Q: A lone tyrosine sits in a loop at this site, which also offers aliphatic side chains and several arginines. The target is a bacterial DUF4123 domain-containing protein, and the binder is a helical miniprotein of 73 residues.

Target sequence: MRQATEEAPTSALYAILDGARAPNIHRLVLTCGLTQSCLYAGKLPPELVEVAPYLVQLRPGAPATEQLLAAGWGKSWGIFVQSPAHPDALRRHLRRFLKVKDANGKPLVFRYYDPRVLRVYLPTCTDDELDFLFGPIEQFFAESEDGGSMLAYARRPEEAPLDAPPLTVLPTPLM

Starting binder: PMSKEEFAEKFYEIREKLMDYGLNDEDDDEEDLEVLESLEELKKMGITTEETFGKKADIEFNEVYEKYLKSQQ

Predicted starting complex, target first:
């Protein structure tokens, strides 16, 4: 795993885990020892706390990170993002997309943090939609459909030809 | 029991209320009575928060409605 130097901006790796996906996710998030925050704000009743999405700052190579990945891998518990943004700014960005409206104008939860949703949605996005969704995020990661790899999603590099696809998708190790 | 359309309107209204409270930027230490009321309404409809915020609410809505109907029998 390549380590960033102290003299360069540090990009961190996060998981966004879906508390509604399985009953044990919320407890694992609270007990794993990694820095975490709920994407919902305010004083929430237990019933909402248990189903909320959680932003978890991962530590590559740490036992807590490996245990969390082992517990959830292939089960669609969530996605990962890499970002150099301050955790508070990243959290605000991630919260902007939780509620949207469908084609009939009805409100729904946009479950971008479900890898089954993300894999379908990102490839359909326009340049403007990708710019908006990525914001301070350098890469999104999702388990592949068969669980055999991690898919990394990134914007086209700045130096790439303008006719290159706006989204890069590559299998990659998590760290 | 409500028709499917009536149920959908109420169900998504409740989910929107719960989302709006979770997305509020204000730091408020007091319990929100409207949130508790909304959760009580879900309980009366036989629907859990997992079903309200999980994939079923967005993709398999008919299963949620059938569970509601069974809860009213």
């Amino acid at each position: 795993m390549r380590q960033a130097t102290e003299e360069a901006p540090t990009s961190a790796l996060y998981a966004i885990l879906d508390g509604a996906r399985a009953p044990n996710i919320h407890r694992l998030v609270l007990t794993c020892g990694l820095t975490q925050s709920c994407l919902y704000a305010g004083k929430l009743p237990p019933e909402l706390v248990e189903v909320a999405p959680y932003l978890v700052q991962l530590r590559p190579g740490a036992p807590a990170t490996e245990q969390l990945l082992a517990a959830g891998w292939g089960k669609s518990w969530g996605i990962f993002v890499q970002s150099p943004a301050h955790p508070d700014a990243l959290r605000r960005h991630l919260r902007r997309f939780l509620k949207v409206k469908d084609a009939n104008g009805k409100p729904l939860v946009f479950r971008y943090y479900d890898p089954r949703v993300l894999r379908v949605y990102l490839p359909t996005c326009t340049d403007d939609e990708l710019d908006f969704l990525f914001g301070p995020i350098e890469q999104f990661f999702a388990e592949s459909e068969d669980g055999g790899s991690m898919l990394a999603y990134a914007r086209r590099p700045e130096e790439a030809p303008l006719d290159a696809p706006p989204l890069t998708v590559l299998p990659t190790p998590l760290m | 029991p409500m028709s499917k359309e009536e149920f959908a309107e109420k169900f998504y209204e409740i989910r929107e209320k719960l989302m709006d409270y979770g997305l509020n930027d204000e730091d408020d230490d007091e319990e929100d009575l409207e949130v508790l009321e909304s959760l009580e309404e879900l309980k009366k409809m036989g629907i859990t928060t997992e079903e309200t915020f999980g994939k079923k609410a967005d993709i398999e809505f008919n299963e949620v409605y059938e569970k509601y109907l069974k809860s009213q029998q």

What kind of evidence is there?

A: Every structure and every gain or loss in binding comes from computation, and none from measurement. Replacements are always in the binder, and each trial is built on the current lead and compared with it.

Q: How does Glu9Tyr + Glu30Gln fare?

A: These glutamates sit in helices 1 and 2. The starting binder cannot be placed reliably on the target, so their contacts are unknown. The pair ranks worse. It removes two negative charges, but placement remains uncertain and offers no explanation.

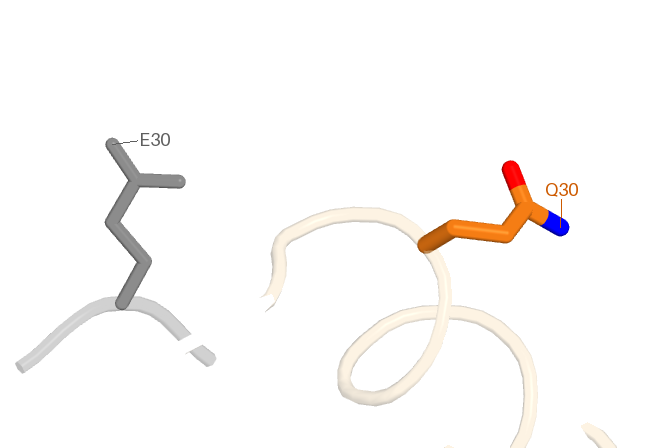
Glu30Gln, with the old binder overlaid on the new pose, the old side chain gray and the new orange; target residues, otherwise blue, are too distant to appear. Dashes in these pictures mark polar contacts in a single prediction; the description keeps to bonds found in a majority of the models.

Q: What about Met19Ile + Thr49Met?

A: These lie in helices 1 and 3, again without known partners. The ranking is essentially unchanged, and the start remains the current lead. The binding geometry is still unresolved, and two neutral replacements cannot be told from two that cancel.

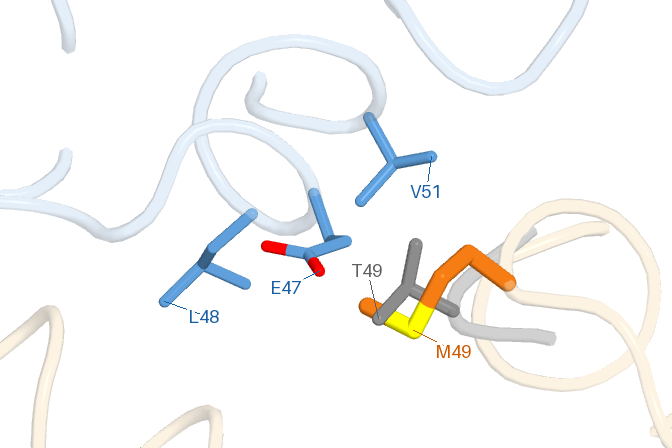
Thr49Met beside target Glu47, Leu48 and Val51.

Q: And Phe53Trp + Gly54Asp?

A: This enlarges a ring in helix 3 and puts a charge on the adjoining loop, where the original contacts are unknown. The design ranks lower. With no dependable pose, neither replacement can be singled out.

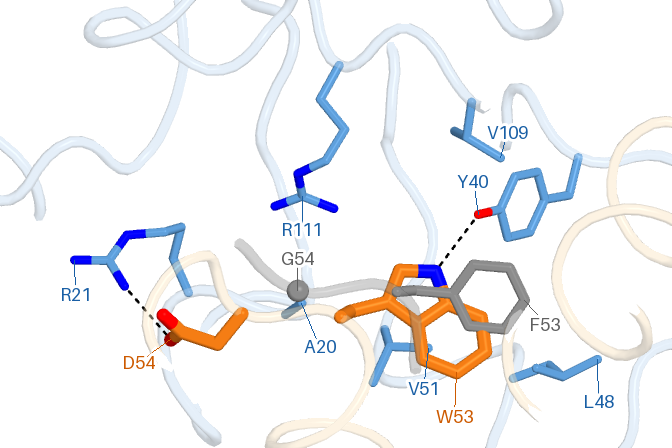
Phe53Trp + Gly54Asp near target Tyr40, Leu48, Val51 and Arg111.

Q: What does Leu23Tyr do alone?

A: Binder Leu23 belongs to helix 1 and has no assignable contacts. Tyrosine is expected to hurt. Its larger, more polar side chain may fit less well, though no trustworthy structure supports that guess.

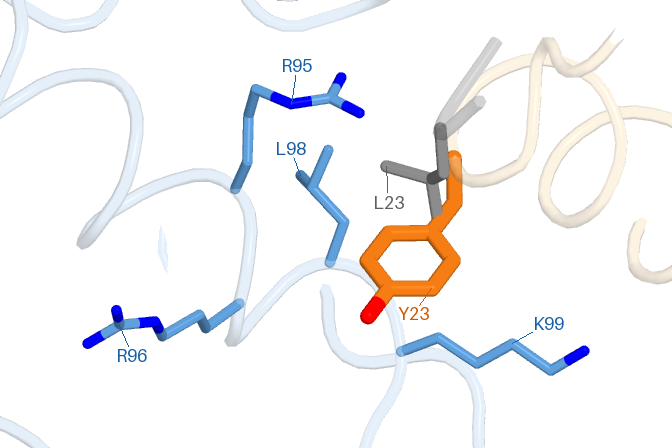
Leu23Tyr with target Arg95, Arg96, Leu98 and Lys99.

Q: And Asp20Ser, on the same helix?

A: The aspartate's partners are likewise undetermined. With serine, the modelled interaction gets weaker. Losing an acid could matter at a site rich in basic residues, but this variant has no settled position either.

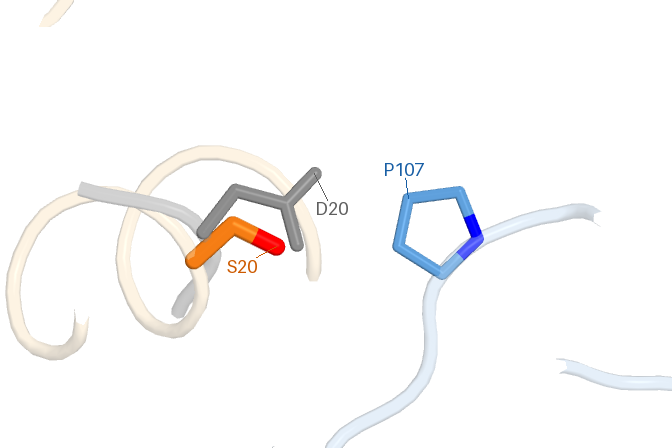
Asp20Ser near target Pro107, with the old binder overlaid on the new pose.

Q: What comes of Glu16Ala + Phe53Asp?

A: Helix 1 loses an acid and helix 3 gains one, at positions whose contacts are unresolved. The combination ranks worse. The complex is too uncertain to show why.

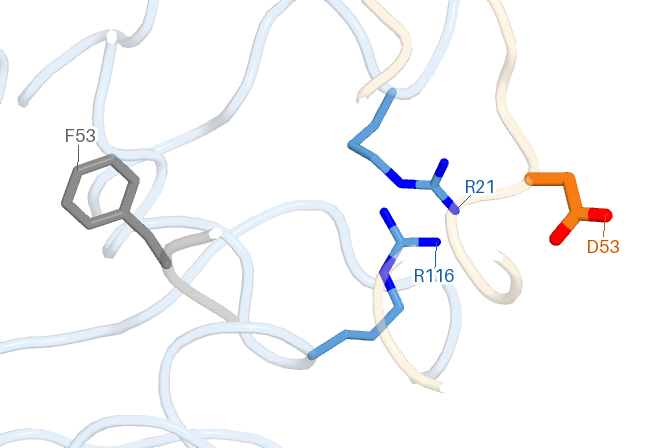
Phe53Asp near target Arg21 and Arg116, with the old binder overlaid on the new pose.

Q: How about Leu23Val + Phe53Arg?

A: Of these two hydrophobic residues, neither with known partners, one shrinks and the other becomes charged. This ranks lower, leaving the start as the current lead. No reliable pose emerges; valine's poorer fit to helices and the lost ring are both possible causes.

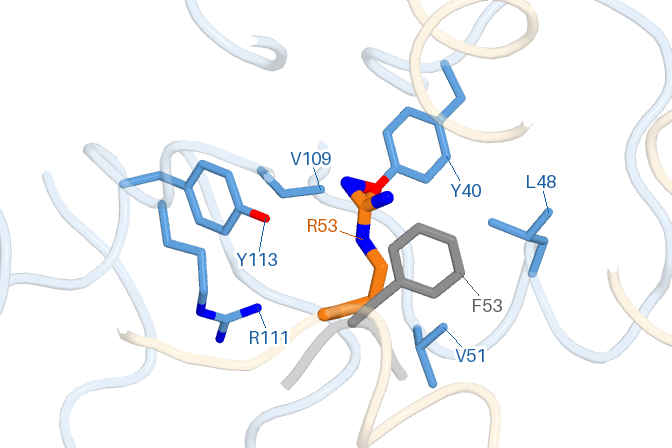
Phe53Arg among target Tyr40, Leu48, Val51 and Arg111.

Q: What happens with Met19Leu?

A: The methionine in helix 1 has no contacts that can be trusted. Leucine ranks better and is carried forward. The binder now has a defined pose, with its Leu19 nestled against target Tyr40, the loop tyrosine, along with Leu98, Lys99 and Val109. Leucine is less flexible than methionine and probably fits this largely nonpolar patch more snugly. Isoleucine brings no gain in its paired trial, so shape may matter as well as hydrophobicity.

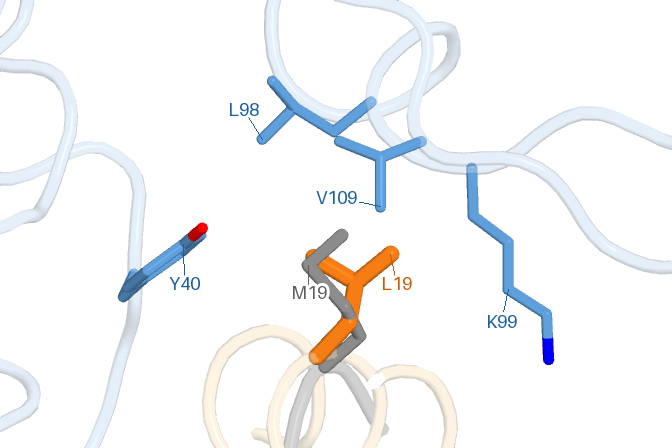
Met19Leu with target Tyr40, Leu98, Lys99 and Val109.

Q: What about Lys55Pro?

A: Binder Lys55, in helix 4, lies against target Arg116. The modelled interaction gets stronger, and proline joins the current lead. It rests on target Arg111. Removing a positive charge among arginines plausibly eases repulsion, and proline may also steady the beginning of the helix, where its ring is well tolerated.

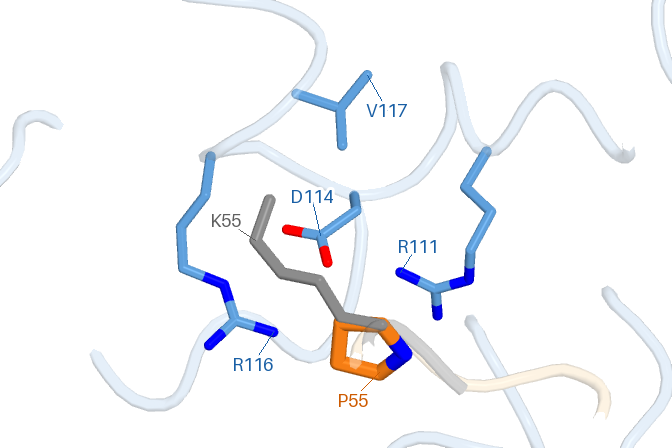
Lys55Pro with target Arg111, Asp114, Arg116 and Val117.

Q: How does Asp25Glu + Glu50Arg compare?

A: Binder Asp25, in a loop, forms a salt bridge with target Arg95, while binder Glu50, in helix 3, touches target Ala20. The pair ranks higher and is kept. The new Glu25 only grazes target Arg95, but the new Arg50 hydrogen-bonds to the backbone of target Gly19 and Ala20 and lies against Ala20, Pro23 and Val51. Binder Tyr21 also meets target Lys43. Arginine's long stem and hydrogen-donating tip seem suited to this surface, although the trial does not isolate its contribution.

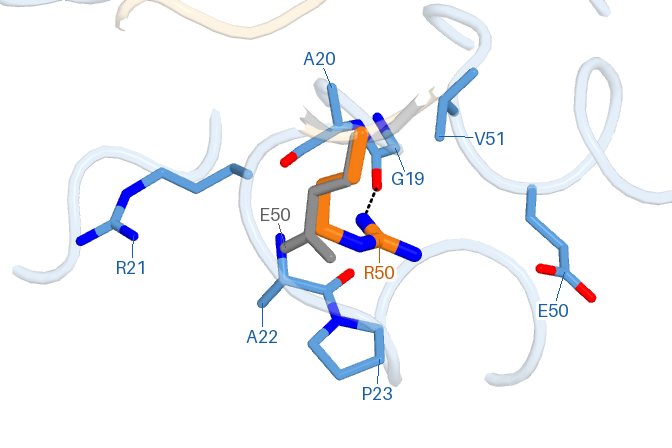
Glu50Arg with target Gly19, Ala20, Pro23 and Val51.

Q: What does Phe53Trp do by itself?

A: Binder Phe53 sits against target Leu48 and Val51, and its backbone hydrogen-bonds to target Arg111. Tryptophan ranks far worse. It keeps those contacts and even adds packing and a hydrogen bond with target Tyr40. Elsewhere, binder Leu23 and Glu25 gain contacts, but binder Tyr21, Gly22 and Val35 lose theirs with target Lys43, Arg95 and Pro45, respectively. The bigger ring may win local contacts while disturbing the wider fit.

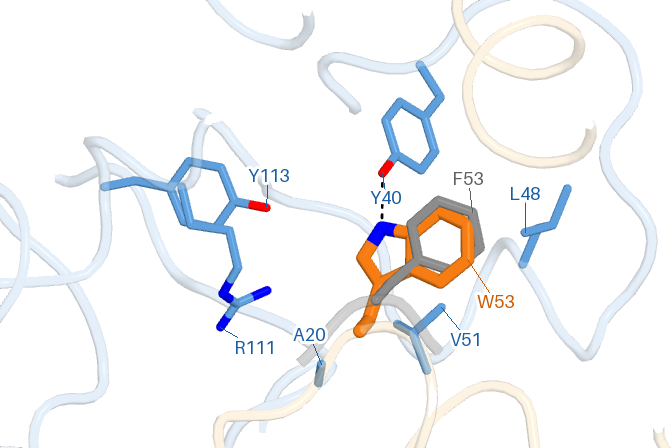
Phe53Trp with target Tyr40, Leu48, Val51 and Arg111.

Q: And Thr49Ile?

A: Binder Thr49 hydrogen-bonds to the backbone of target Glu47 and touches both that residue and target Val51. The modelled interaction gets much weaker. The binder shifts, leaving isoleucine without a stable partner, and binder Val35, Leu39 and Arg50 lose contact with target Pro45, Glu47 and Pro23, respectively. The small, polar threonine may help seat helix 3 in this pose. Methionine here shows no net cost, but in a paired trial with no defined pose to lose.

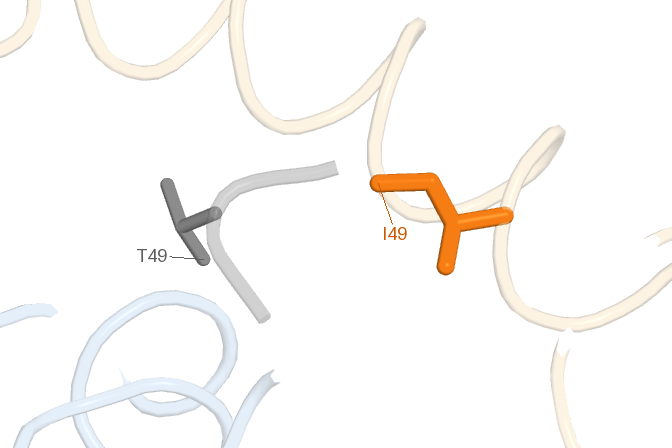
Thr49Ile, with the old binder overlaid on the new pose and no target residue near enough to draw.

Q: What of Gly22Ile + Thr49Ile?

A: Binder Gly22, in helix 1, uses its backbone to hydrogen-bond with target Arg95 and the backbone of target Ala41; binder Thr49 has the contacts just described. The design ranks far lower. The new Ile22 keeps those bonds and reaches target Tyr40, while Ile49 touches target Glu47, Leu48 and Val51 without threonine's hydrogen bond. Binder Leu18, Leu19 and Tyr21 come away from target Leu48, Tyr40 and Leu44, respectively. Given its effect alone, Thr49Ile could account for the drop.

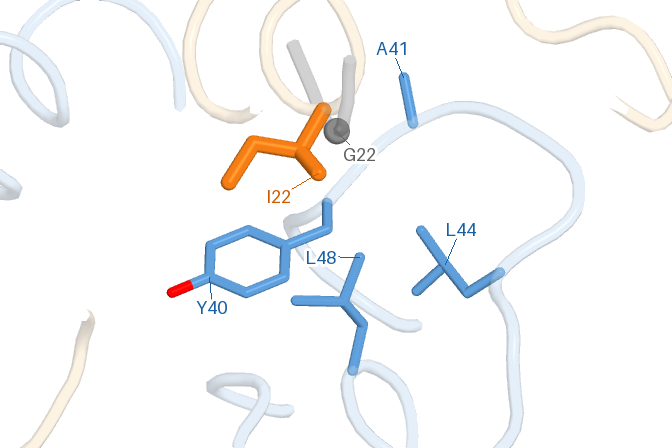
Gly22Ile with target Tyr40, Ala41, Leu44 and Leu48.

Q: How does Gly22Met fare?

A: The glycine starts with the same backbone bonds to target Ala41 and Arg95. The ranking stays about level, so the current lead keeps glycine. Methionine retains the bond to Ala41, loses the one to Arg95, and lies against target Tyr40, Leu44 and Leu48. Binder Leu39 and Thr49 gain contact with target Leu48, while binder Leu18, Leu19 and Tyr21 each give up some packing. The gains and losses appear to cancel.

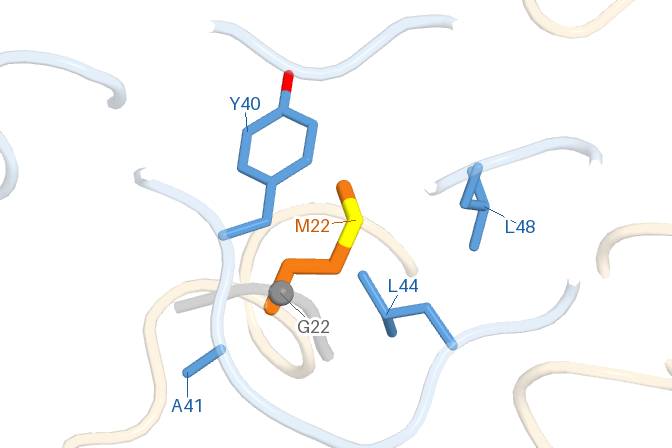
Gly22Met with target Tyr40, Ala41, Leu44 and Leu48.

Q: What about Glu16Met + Phe53Met?

A: Binder Glu16 touches target Lys99 and Pro107, forming a salt bridge with the lysine. Binder Phe53 has its contacts with target Leu48, Val51 and Arg111. Together the replacements are expected to help, and both are carried forward. Met16 gives up the salt bridge but spreads across target Lys99, Pro107 and Leu108. Met53 keeps target Val51 and the backbone bond to Arg111. Binder Leu19 and Leu23 pick up packing with target Leu98 and Lys99, respectively, although binder Arg15 nears the like-charged target Arg111 and binder Tyr21 leaves target Lys43. Broader nonpolar contact along the target strand and a more adaptable side chain at binder position 53 could each contribute.

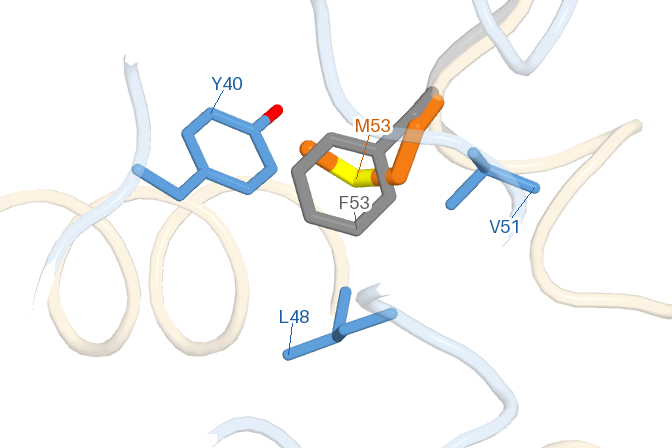
Phe53Met with target Tyr40, Leu48 and Val51.

Q: What does Asn24Tyr do?

A: This binder loop residue only brushes target Ala41 and Gly42. Tyrosine is expected to hurt badly. The binder no longer has a reliable placement, which such light contacts do not explain. Perhaps asparagine supports a turn that a bulky ring cannot.

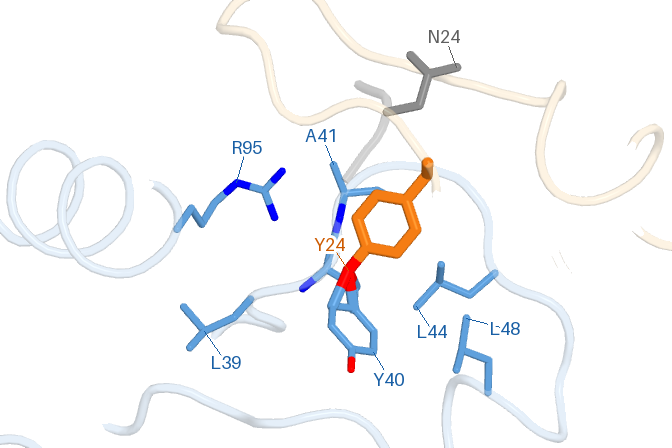
Asn24Tyr with target Tyr40, Ala41, Leu44 and Arg95.

Q: And Asp32Arg + Ile59Phe?

A: Binder Asp32, in helix 2, has no lasting contact with the target, and binder Ile59, in helix 4, just reaches target Arg116. The pair ranks better and enters the current lead. Arg32 merely skims target Lys43, whereas Phe59 lies against target Arg116 and Val117. Binder Met16 adds target Val109, and binder Asp58 forms a salt bridge with target Arg111 while approaching the like-charged Asp114. Binder Thr49 loses its hydrogen bond to target Glu47, so that bond alone seems not to explain threonine's value. An aromatic ring suits arginine's flat group and valine's nonpolar surface, but the two replacements cannot be credited separately.

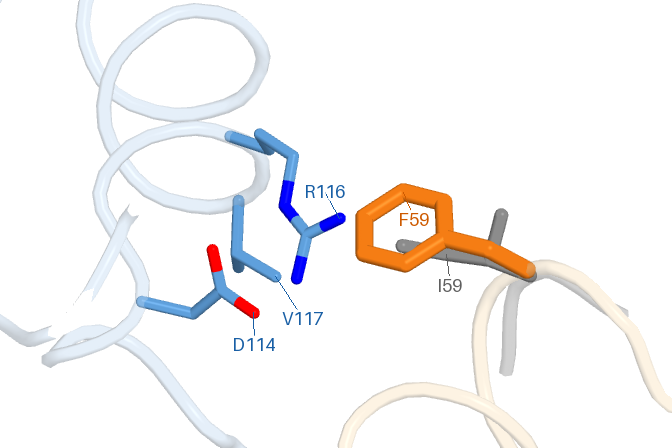
Ile59Phe with target Asp114, Arg116 and Val117.

Q: Where does that leave the design?

A: This version is the best overall and ranks far better than the start, with a confidently predicted interface. It carries Glu16Met + Met19Leu + Asp25Glu + Asp32Arg + Glu50Arg + Phe53Met + Lys55Pro + Ile59Phe.

Final binder: PMSKEEFAEKFYEIRMKLLDYGLNEEDDDEERLEVLESLEELKKMGITTRETMGPKADFEFNEVYEKYLKSQQ

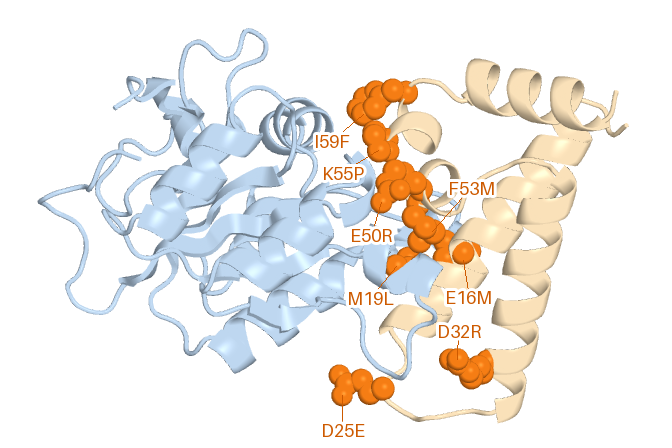
The whole final complex, with the target pale blue, the binder pale orange and side chains that differ from the start as orange spheres.

Q: What does this target want from a binder?

A: The predictions favor a nonpolar face on helix 1. Leucine at position 19, against target Tyr40, Leu98, Lys99 and Val109, has the clearest support, flanked by binder Met16 and Leu23. Acids border that face: in the final model, binder Asp20, Glu25 and Asp27 pair with target Lys99, Arg95 and Lys43, respectively.

Further along the binder, they favor threonine at 49, against target Glu47 and Val51, and proline at 55, which ends up against target Arg21. Arginine at 50 to reach the target backbone, methionine at 53 beside target Val51, and phenylalanine at 59 over target Arg116 and Val117 are supported only as parts of pairs.

The predictions argue against tryptophan at 53, isoleucine at 49 and tyrosine at 24, and, without structural backing, against tyrosine at 23 or serine at 20. Methionine at 22 brings no expected gain. Extra contacts at one position seem worthwhile only when the rest of the interface stays seated.